Nanobody substitutions against dihydroneopterin aldolase

Target sequence: MDIVTIRALQVDTLIGVYEWERTQRRPLLITLDMGWDTRPAAQSDDLGLALDYAAVANRVRGLCQSLQVQLIETLAERVADCVQAEFGVPWIRVSVEKAGAVLHAAHVAVVIERGQRGC

Starting nanobody: EVQLQESGGGLVQAGGSLRLSCAASGSISSFYNMGWYRQAPGKQREVVAVINRPGGTYYVDSVKGRFTISRDNAKNTVYLQMNSLKPEDTAVYYCNVRYRPYDGEEEWGKGTLVTVSS

Here is the predicted structure of the unmutated complex.
């Protein structure tokens, strides 16, 4: 199954368990790998057969801005559910990166995979 | 603009099967995606299955392996084959089509009742 990728989409959200984390929005980086058969769009050069990754990016940013969750694991699940259901994406991999969460680490990330590849 | 006409709902015993049909008044090959949603009493409407324009499919976890979405472009019809039905599948089932992704134009059917008795 072909893959459409949005890499390092910056979103601002309230996330974390500490009081100071929950009083301000923090930037997260979200990478989406989305299963999509790209051959029909390429054969006809038809935008309507392509995955609308601009619309995906806008929806994911809006979702993350509206959420108030403690864990990046939860954010990843909500993003996966939203994209799969609203855009008809059969398979998705979601990476959520949070900078500065662990001393001496550049970032902490959760990567989840949902759905069925190829079938 | 496009009208959707659902059929195939009814009363069935647990373990049984039903096939829902959604006939569109126009060509379905132009829709971005098509889907089935359901609403049980006292609950919000939830996605059941979606088929995208190239033919990829998505299913909510509770129906995977039991339900199959399909389409027939020549007949402008979308189907939901529901096997191994459970009482928890009792709901009004709605057909949905979307011309564009999120925030685009969409159309809903009026719904068809599926009741699964134990």
């Amino acid at each position: 199954m072909d893959i459409v990728t949005i890499r390092a989409l910056q979103v601002d959200t309230l996330i974390g368990v500490y009081e100071w984390e929950r009083t301000q929005r923090r930037p997260l980086l979200i990478t989406l790998d989305m299963g999509w058969d790209t051959r029909p769009a390429a054969q006809s050069d038809d935008l309507g057969l392509a995955l609308d990754y601009a619309a995906v990016a806008n929806r994911v940013r809006g979702l993350c801005q509206s959420l108030q969750v403690q864990l990046i694991e939860t954010l990843a699940e909500r993003v996966a559910d939203c994209v799969q259901a609203e855009f008809g994406v059969p398979w998705i991999r979601v990476s959520v990166e949070k900078a500065g969460a662990v001393l001496h680490a550049a970032h902490v990330a959760v990567v989840i995979e949902r759905g069925q590849r190829g079938c | 603009e496009v009208q959707l006409q659902e059929s195939g709902g009814g009363l069935v015993q647990a373990g049984g099967s039903l096939r829902l049909s959604c006939a569109a008044s126009g060509s379905i090959s132009s829709f971005y995606n098509m889907g089935w949603y359901r609403q049980a009493p006292g609950k919000q409407r939830e996605v059941v299955a979606v088929i995208n324009r190239p033919g990829g499919t998505y299913y909510v976890d509770s129906v995977k392996g039991r339900f199959t979405i399909s389409r027939d472009n020549a007949k402008n019809t979308v189907y939901l084959q529901m096997n191994s039905l459970k009482p928890e599948d009792t709901a009004v089932y709605y057909c949905n089509v979307r011309y564009r992704p999120y925030d685009g134009e969409e159309e809903w059917g009026k719904g068809t009742l599926v009741t699964v008795s134990s």

The site combined target loop residues Trp36, Ala50, Asp52 and Gly88 with helical surface at Gly48, Leu49 and Gln84 to Phe87. The nanobody met it with all three CDRs and framework Val47. Numbering is sequential along each chain, with no antibody scheme applied. All structures and binding effects here came from computation rather than measurement.

The first variant was Tyr58Phe + Arg98Lys + Tyr102Phe. Binder Tyr58 lay against target Gln84 and Ala85, Arg98 grazed Glu86, and Tyr102 touched Arg59, Glu86 and Phe87. Predicted binding was essentially unchanged, and the starting sequence remained the working design. Phe58 and Lys98 kept their predecessors' contacts, while Phe102 held only Arg59. Neither hydroxyl seemed essential.

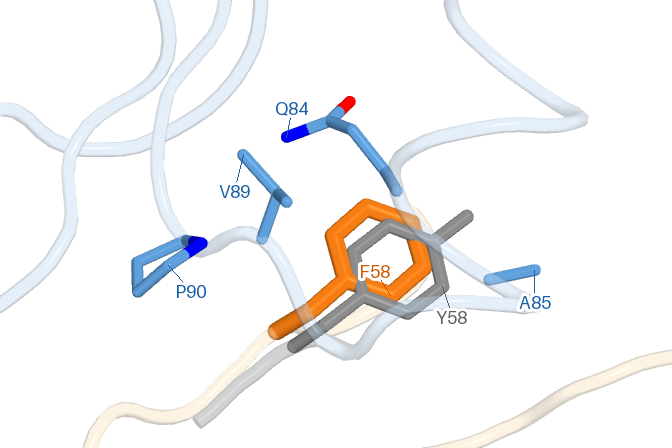
Tyr58Phe near target Gln84 and Ala85, with the old side chain gray, the new one orange and target residues blue. Only one of the repeated predictions is pictured each time, with dashes for its possible hydrogen bonds; the text goes by what most predictions agree on, which may be fewer bonds.

Next came Tyr32Phe + Asn33Val + Tyr102Leu. In CDR1, Tyr32 rested on target Trp36 and hydrogen-bonded to the Ala50 and Asp52 backbone, while Asn33 bonded to the Glu86 backbone. Tyr102 had the contacts just described. Predicted binding improved, and this became the working design. Phe32 now touched Trp36, Leu51 and Phe87, Val33 covered Phe87 and Gly88, and Leu102 had no consistent partner. Binder Arg98 settled against Glu86 as Val50 eased away from Gly88. Nonpolar packing on this hydrophobic patch probably outweighed the lost hydrogen bonds, though no substitution was tested alone.

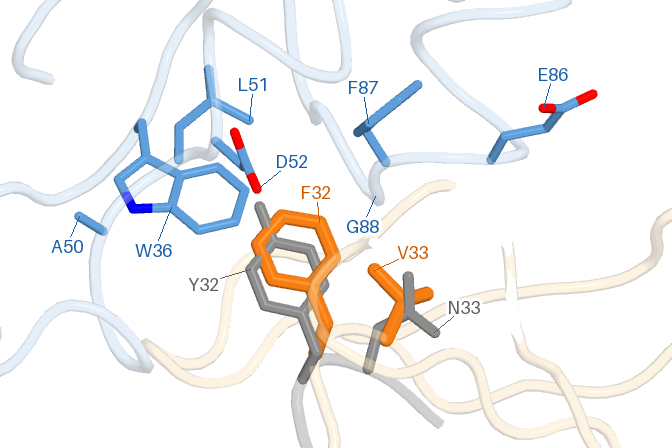
Tyr32Phe and Asn33Val beside target Trp36, Leu51 and Phe87.

Phe32Ile + Thr57Ile + Tyr58Gln replaced the ring on that patch, a threonine skimming target Pro90, and the ring on Gln84 and Ala85. The modelled interaction became much weaker, with no reliable placement of the nanobody. Losing two broad aromatic faces was a plausible cause.

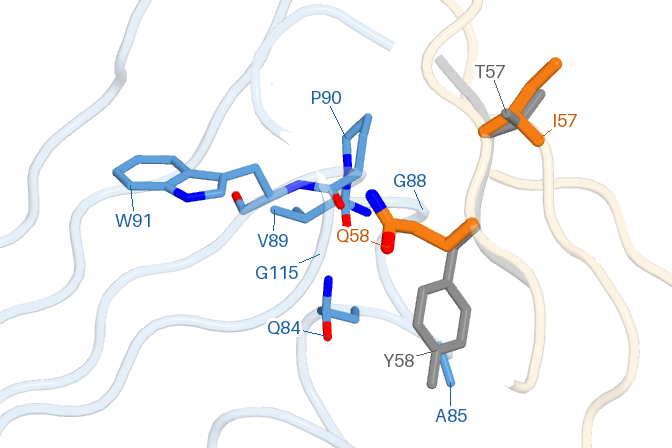
Tyr58Gln and Thr57Ile near target Gln84, Ala85 and Pro90, overlaid on the earlier pose.

Phe32Tyr + Asn52Arg + Gly56Ser restored the hydroxyl at 32 and altered CDR2, where Asn52 touched target Trp36 and hydrogen-bonded to the Gly88 backbone, and Gly56 brushed Gly88 and Pro90. This was computed to be strongly unfavorable and gave no dependable complex. Tyr32 had been accommodated at the start, so the long arginine in asparagine's snug position, or the loss of glycine, was more suspect.

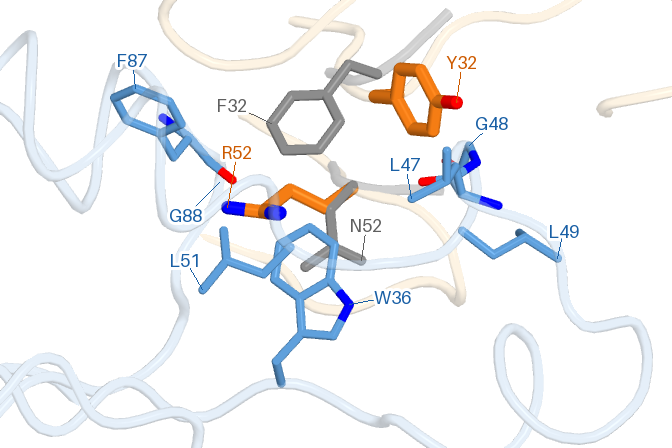
Asn52Arg and Phe32Tyr near target Trp36, Phe87 and Gly88, overlaid on the earlier pose.

In Arg53Trp + Pro54Ala + Pro101Arg, the outgoing arginine lay on target Gly48 and Leu49, bonding to the Gly48 backbone. Pro54 touched Trp36, and Pro101 touched Asp52 and Ala55. Predicted binding fell sharply, and the pose became uncertain. Removing two prolines may have loosened both CDR2 and CDR3.

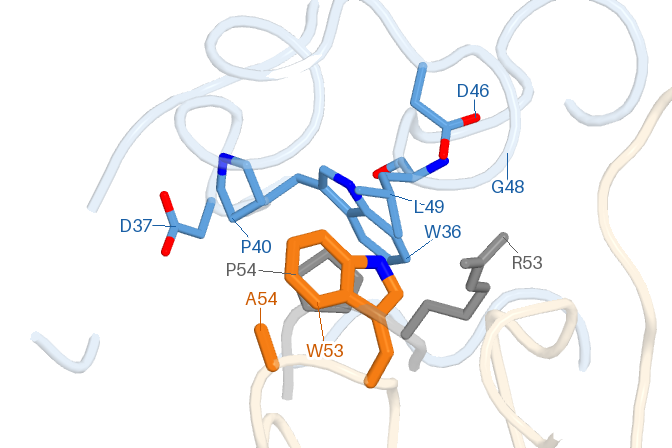
Arg53Trp and Pro54Ala near target Trp36, Gly48 and Leu49.

Phe32Trp + Val33Thr + Arg53Ile changed both CDR1 residues on target Phe87, along with the arginine at Gly48. It was expected to be a weaker binder. Trp32 kept the same partners as phenylalanine, but Thr33 only grazed Phe87 and Gly88, and Ile53 retained just Leu49. Threonine is about valine's size, so its polar hydroxyl may have suited the patch poorly, although the other changes could have contributed.

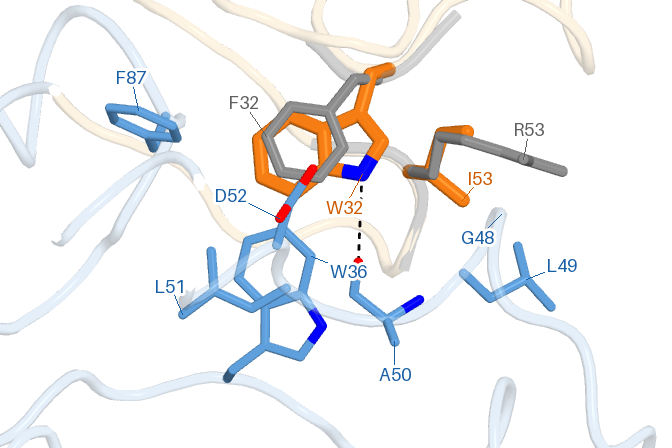
Phe32Trp and Arg53Ile near target Trp36, Leu49 and Phe87.

Pro54Val + Gly56Lys + Arg100Met altered the proline on target Trp36, the glycine near Pro90, and a CDR3 arginine. In the working design, Arg100 formed a salt bridge with target Asp52 and both touched Leu47 and hydrogen-bonded to its backbone. The combination was computed to be very unfavorable, leaving no trustworthy pose. Methionine is nearly as long as arginine but offers neither its charge nor its hydrogen bond donors.

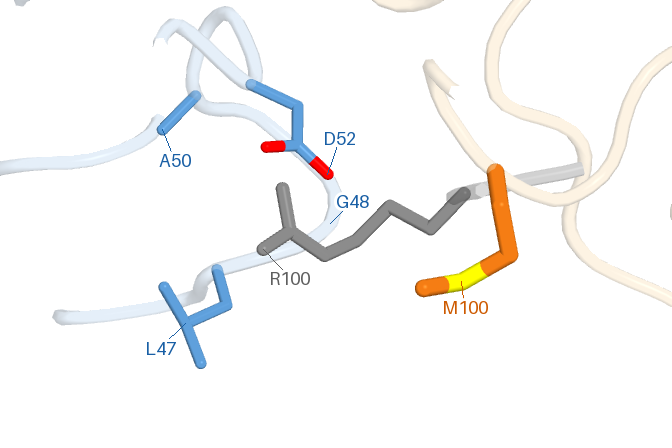
Arg100Met near target Leu47 and Asp52, overlaid on the earlier pose.

Val50Glu + Arg53Leu + Pro101Lys involved a framework-adjacent valine lightly touching target Gln84, Ala85 and Gly88, plus the residues on Gly48 and Ala55. Predicted binding was greatly reduced, and the binding mode was unresolved. A glutamate partly buried against the helix would probably shed water with little compensation.

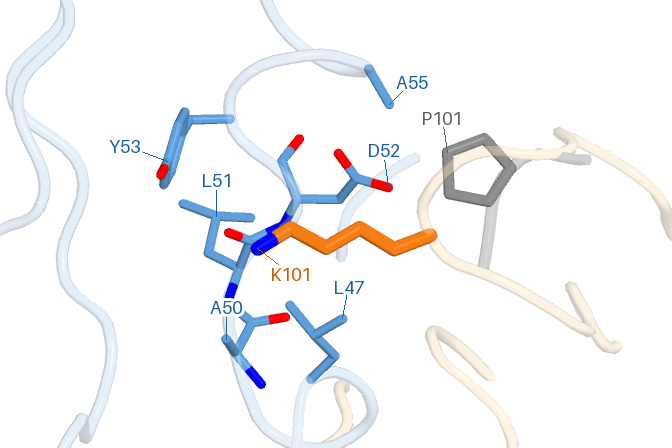
Pro101Lys near target Asp52 and Ala55, overlaid on the earlier pose.

Gly56Phe + Arg98Asn + Arg100Tyr enlarged the glycine beside target Pro90 and removed the arginines facing Glu86 and Asp52. The modelled interaction weakened drastically, without a well-defined complex. Both acidic target residues would have lost their positive partners.

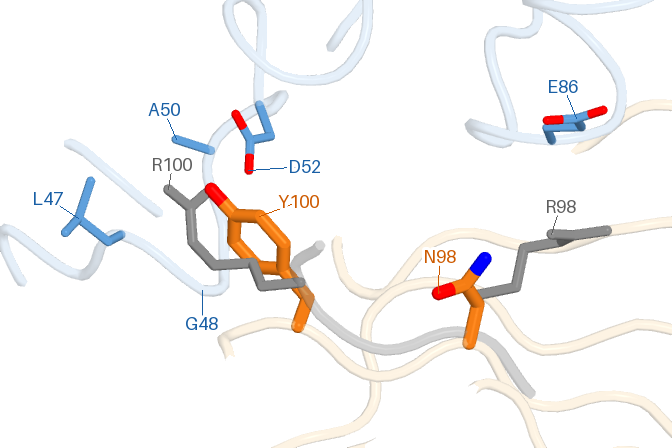
Arg100Tyr and Arg98Asn near target Asp52 and Glu86, overlaid on the earlier pose.

Arg53Asn + Tyr58Ala + Arg100Lys shortened the side chains on target Gly48, Ala85 and Asp52, respectively. It was expected to be a far weaker binder and could not be placed with confidence. Lysine kept the charge, but it lacks the flat guanidinium group that can engage a carboxylate and backbone together. The Tyr58 ring was also gone.

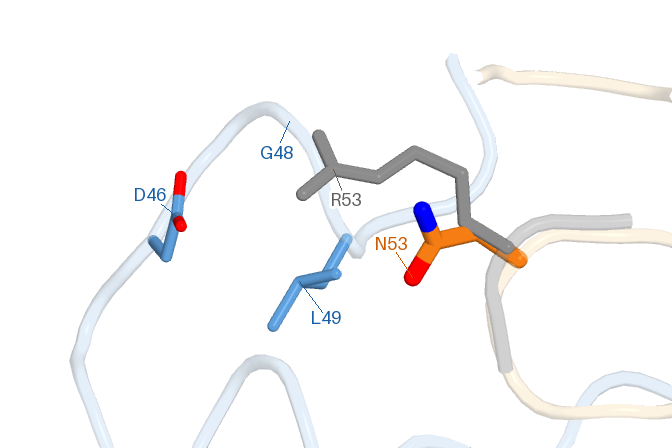
Arg53Asn near target Gly48 and Leu49.

Tyr58Asn + Arg98Lys + Arg100Lys replaced the ring on target Gln84 and Ala85 while conserving the charges opposite Glu86 and Asp52. Predicted binding dropped steeply, again with no settled pose. Lys98 had been tolerated in the first variant, which pointed toward position 58, position 100 or both.

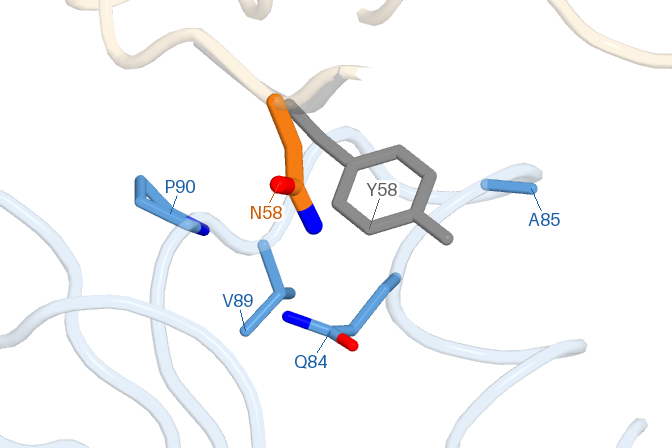
Tyr58Asn near target Gln84 and Ala85, overlaid on the earlier pose.

Val33Ala + Arg53Tyr + Gly56Phe trimmed the valine on target Phe87 and put rings in place of the residues near Leu49 and Pro90. This was computed to be highly unfavorable, and no reliable contacts emerged. Alanine may have left a gap over Phe87, while Phe56 may have strained the CDR2 turn.

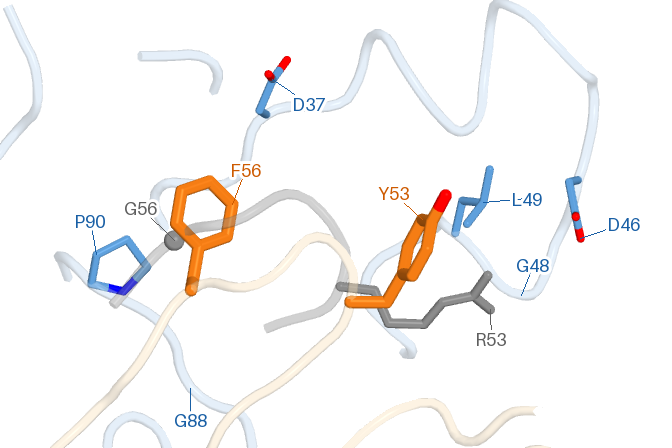
Arg53Tyr and Gly56Phe near target Gly48, Leu49 and Pro90.

Arg53Lys + Thr57Asn + Arg98Val changed the binder's contacts with target Gly48 and Leu49, Pro90, and Glu86. The modelled interaction got far weaker, with an uncertain pose. Losing the positive charge beside Glu86 was one possible explanation.

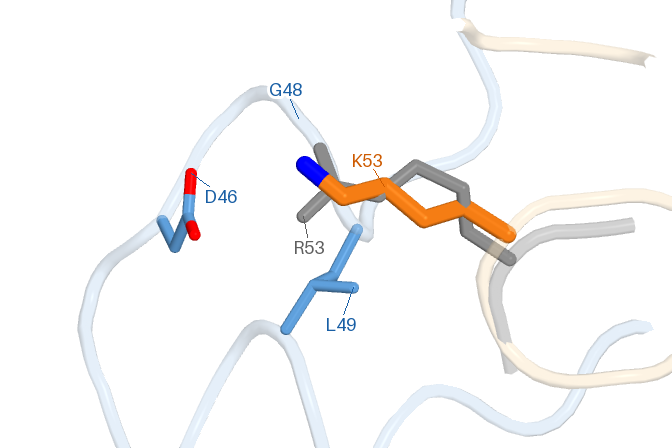
Arg53Lys near target Gly48 and Leu49.

Arg53Leu + Gly56Thr + Tyr58Leu stayed within CDR2, at the residues facing target Leu49, Pro90 and Ala85. Predicted binding was much reduced, and no convincing complex formed. Leucine may be a poor replacement for a flat ring on the helix, and branched threonine disfavors backbone angles open to glycine.

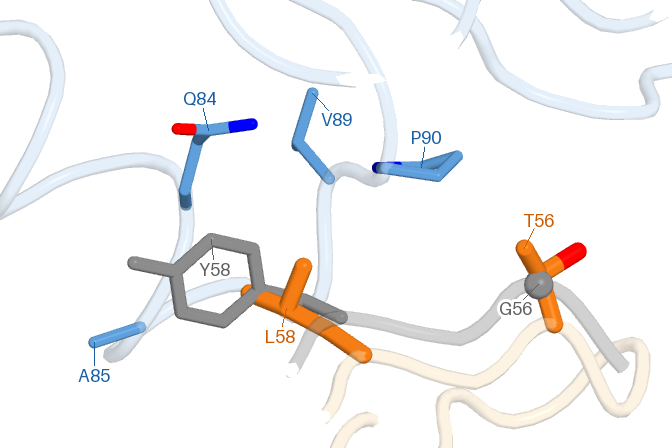
Tyr58Leu and Gly56Thr near target Gln84, Ala85 and Pro90.

Asn52Tyr + Arg100Tyr + Pro101Tyr replaced the asparagine bonded to target Gly88 and the two CDR3 residues on Asp52. It was expected to be a much weaker binder and had no dependable placement. Three bulky rings probably crowded the interface while displacing two polar anchors.

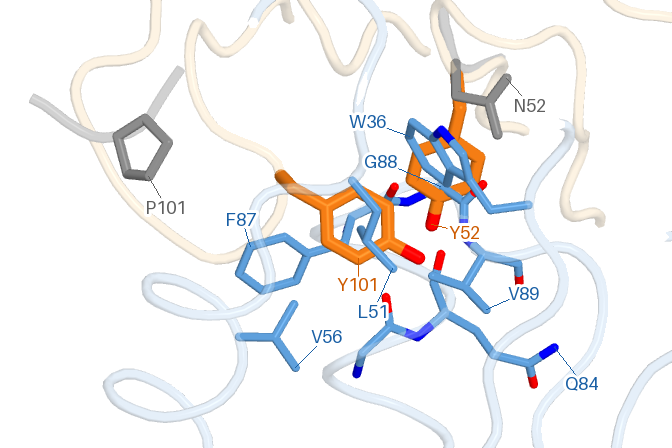
Pro101Tyr and Asn52Tyr near target Trp36, Phe87 and Gly88, overlaid on the earlier pose.

Arg53Ile + Pro54Tyr + Arg98Lys changed the arginine on target Gly48 and Leu49, the proline on Trp36, and the arginine on Glu86. The modelled interaction got stronger, and this became the working design. Tyr54 spread across Trp36, Asp37 and Pro40 and hydrogen-bonded to the Leu49 backbone. Ile53 made no persistent contact, and Lys98 stayed on Glu86. Binder Val50 gained packing against Ala85, as did Arg100 against Gly48. The tyrosine's reach was an attractive explanation, since the other two substitutions had appeared earlier in variants without a gain, but it was never isolated.

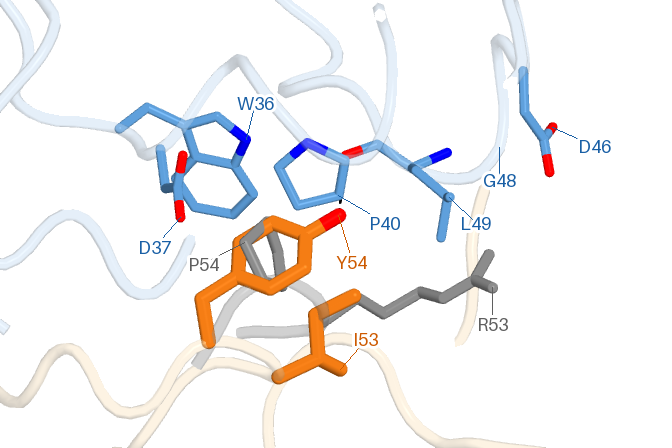
Pro54Tyr and Arg53Ile near target Trp36, Asp37, Pro40 and Leu49.

On this background, Val33Arg + Gly56Pro + Pro101Ser altered the valine on target Phe87 and Gly88, the glycine near Pro90, and a proline now only brushing Asp52. It was computed to be severely unfavorable, with no credible pose. Arginine would bring a large charged group onto the hydrophobic patch, and the other substitutions could have reshaped both loops.

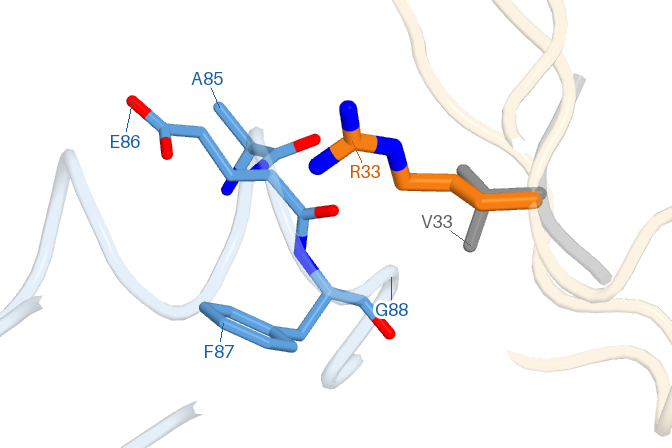
Val33Arg near target Phe87 and Gly88, overlaid on the earlier pose.

Tyr54Ile + Gly56Thr + Pro101Ile replaced the tyrosine spanning target Trp36 to Pro40 and the same lightly engaged glycine and proline. Predicted binding was greatly reduced. Ile54 still touched Trp36, Asp37, Pro40 and Leu49 but lacked the hydrogen bond. Thr56 reached Pro90, and Ile101 had no steady partner. Binder Phe32 lost its contact with Leu49, while Val33 and Asn52 lost their packing on Gly88, suggesting that the loops sat less snugly.

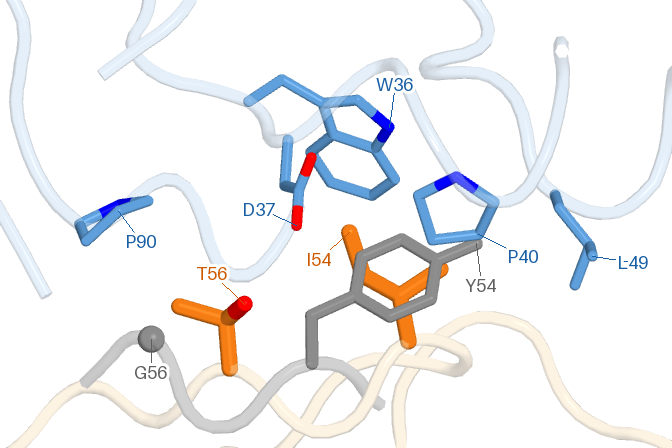
Tyr54Ile and Gly56Thr near target Trp36, Leu49 and Pro90.

The best design overall carried Tyr32Phe + Asn33Val + Arg53Ile + Pro54Tyr + Arg98Lys + Tyr102Leu. It was expected to be a much stronger binder than the start, although its modelled interface was only moderately certain. In that model, binder Phe32 lay on Trp36 and Leu49, Leu102 reached Phe87, Tyr58 hydrogen-bonded to Asp81, and Arg100 also bonded to the Ala50 backbone.

Final nanobody: EVQLQESGGGLVQAGGSLRLSCAASGSISSFFVMGWYRQAPGKQREVVAVINIYGGTYYVDSVKGRFTISRDNAKNTVYLQMNSLKPEDTAVYYCNVKYRPLDGEEEWGKGTLVTVSS

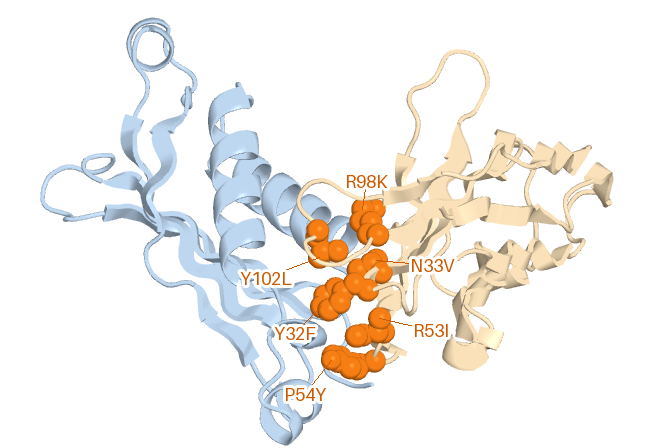
The final complex, with the target pale blue, the binder pale orange and side chains differing from the start as orange spheres.

The predictions favored nonpolar cover for the target's Trp36 and Phe87 region, supplied by binder Phe32 and Val33, with Tyr54 extending toward Pro40 and bonding to the Leu49 backbone. They also favored a compact Asn52 at the Gly88 backbone and an aromatic ring at 58 on the Gln84 and Ala85 helix. The acidic target residues were best met by Arg100 at Asp52 and by lysine or arginine at 98 beside Glu86. Binder Arg53 and Tyr102 were replaceable in the right company. The changes to avoid were polar or charged residues at 33, bulk at 52, loss of the ring at 58, and replacement of Gly56, Arg100 or Pro101. Each accompanied weaker predicted binding whenever tried on a working design, though always alongside other substitutions, so its individual cost remained an inference.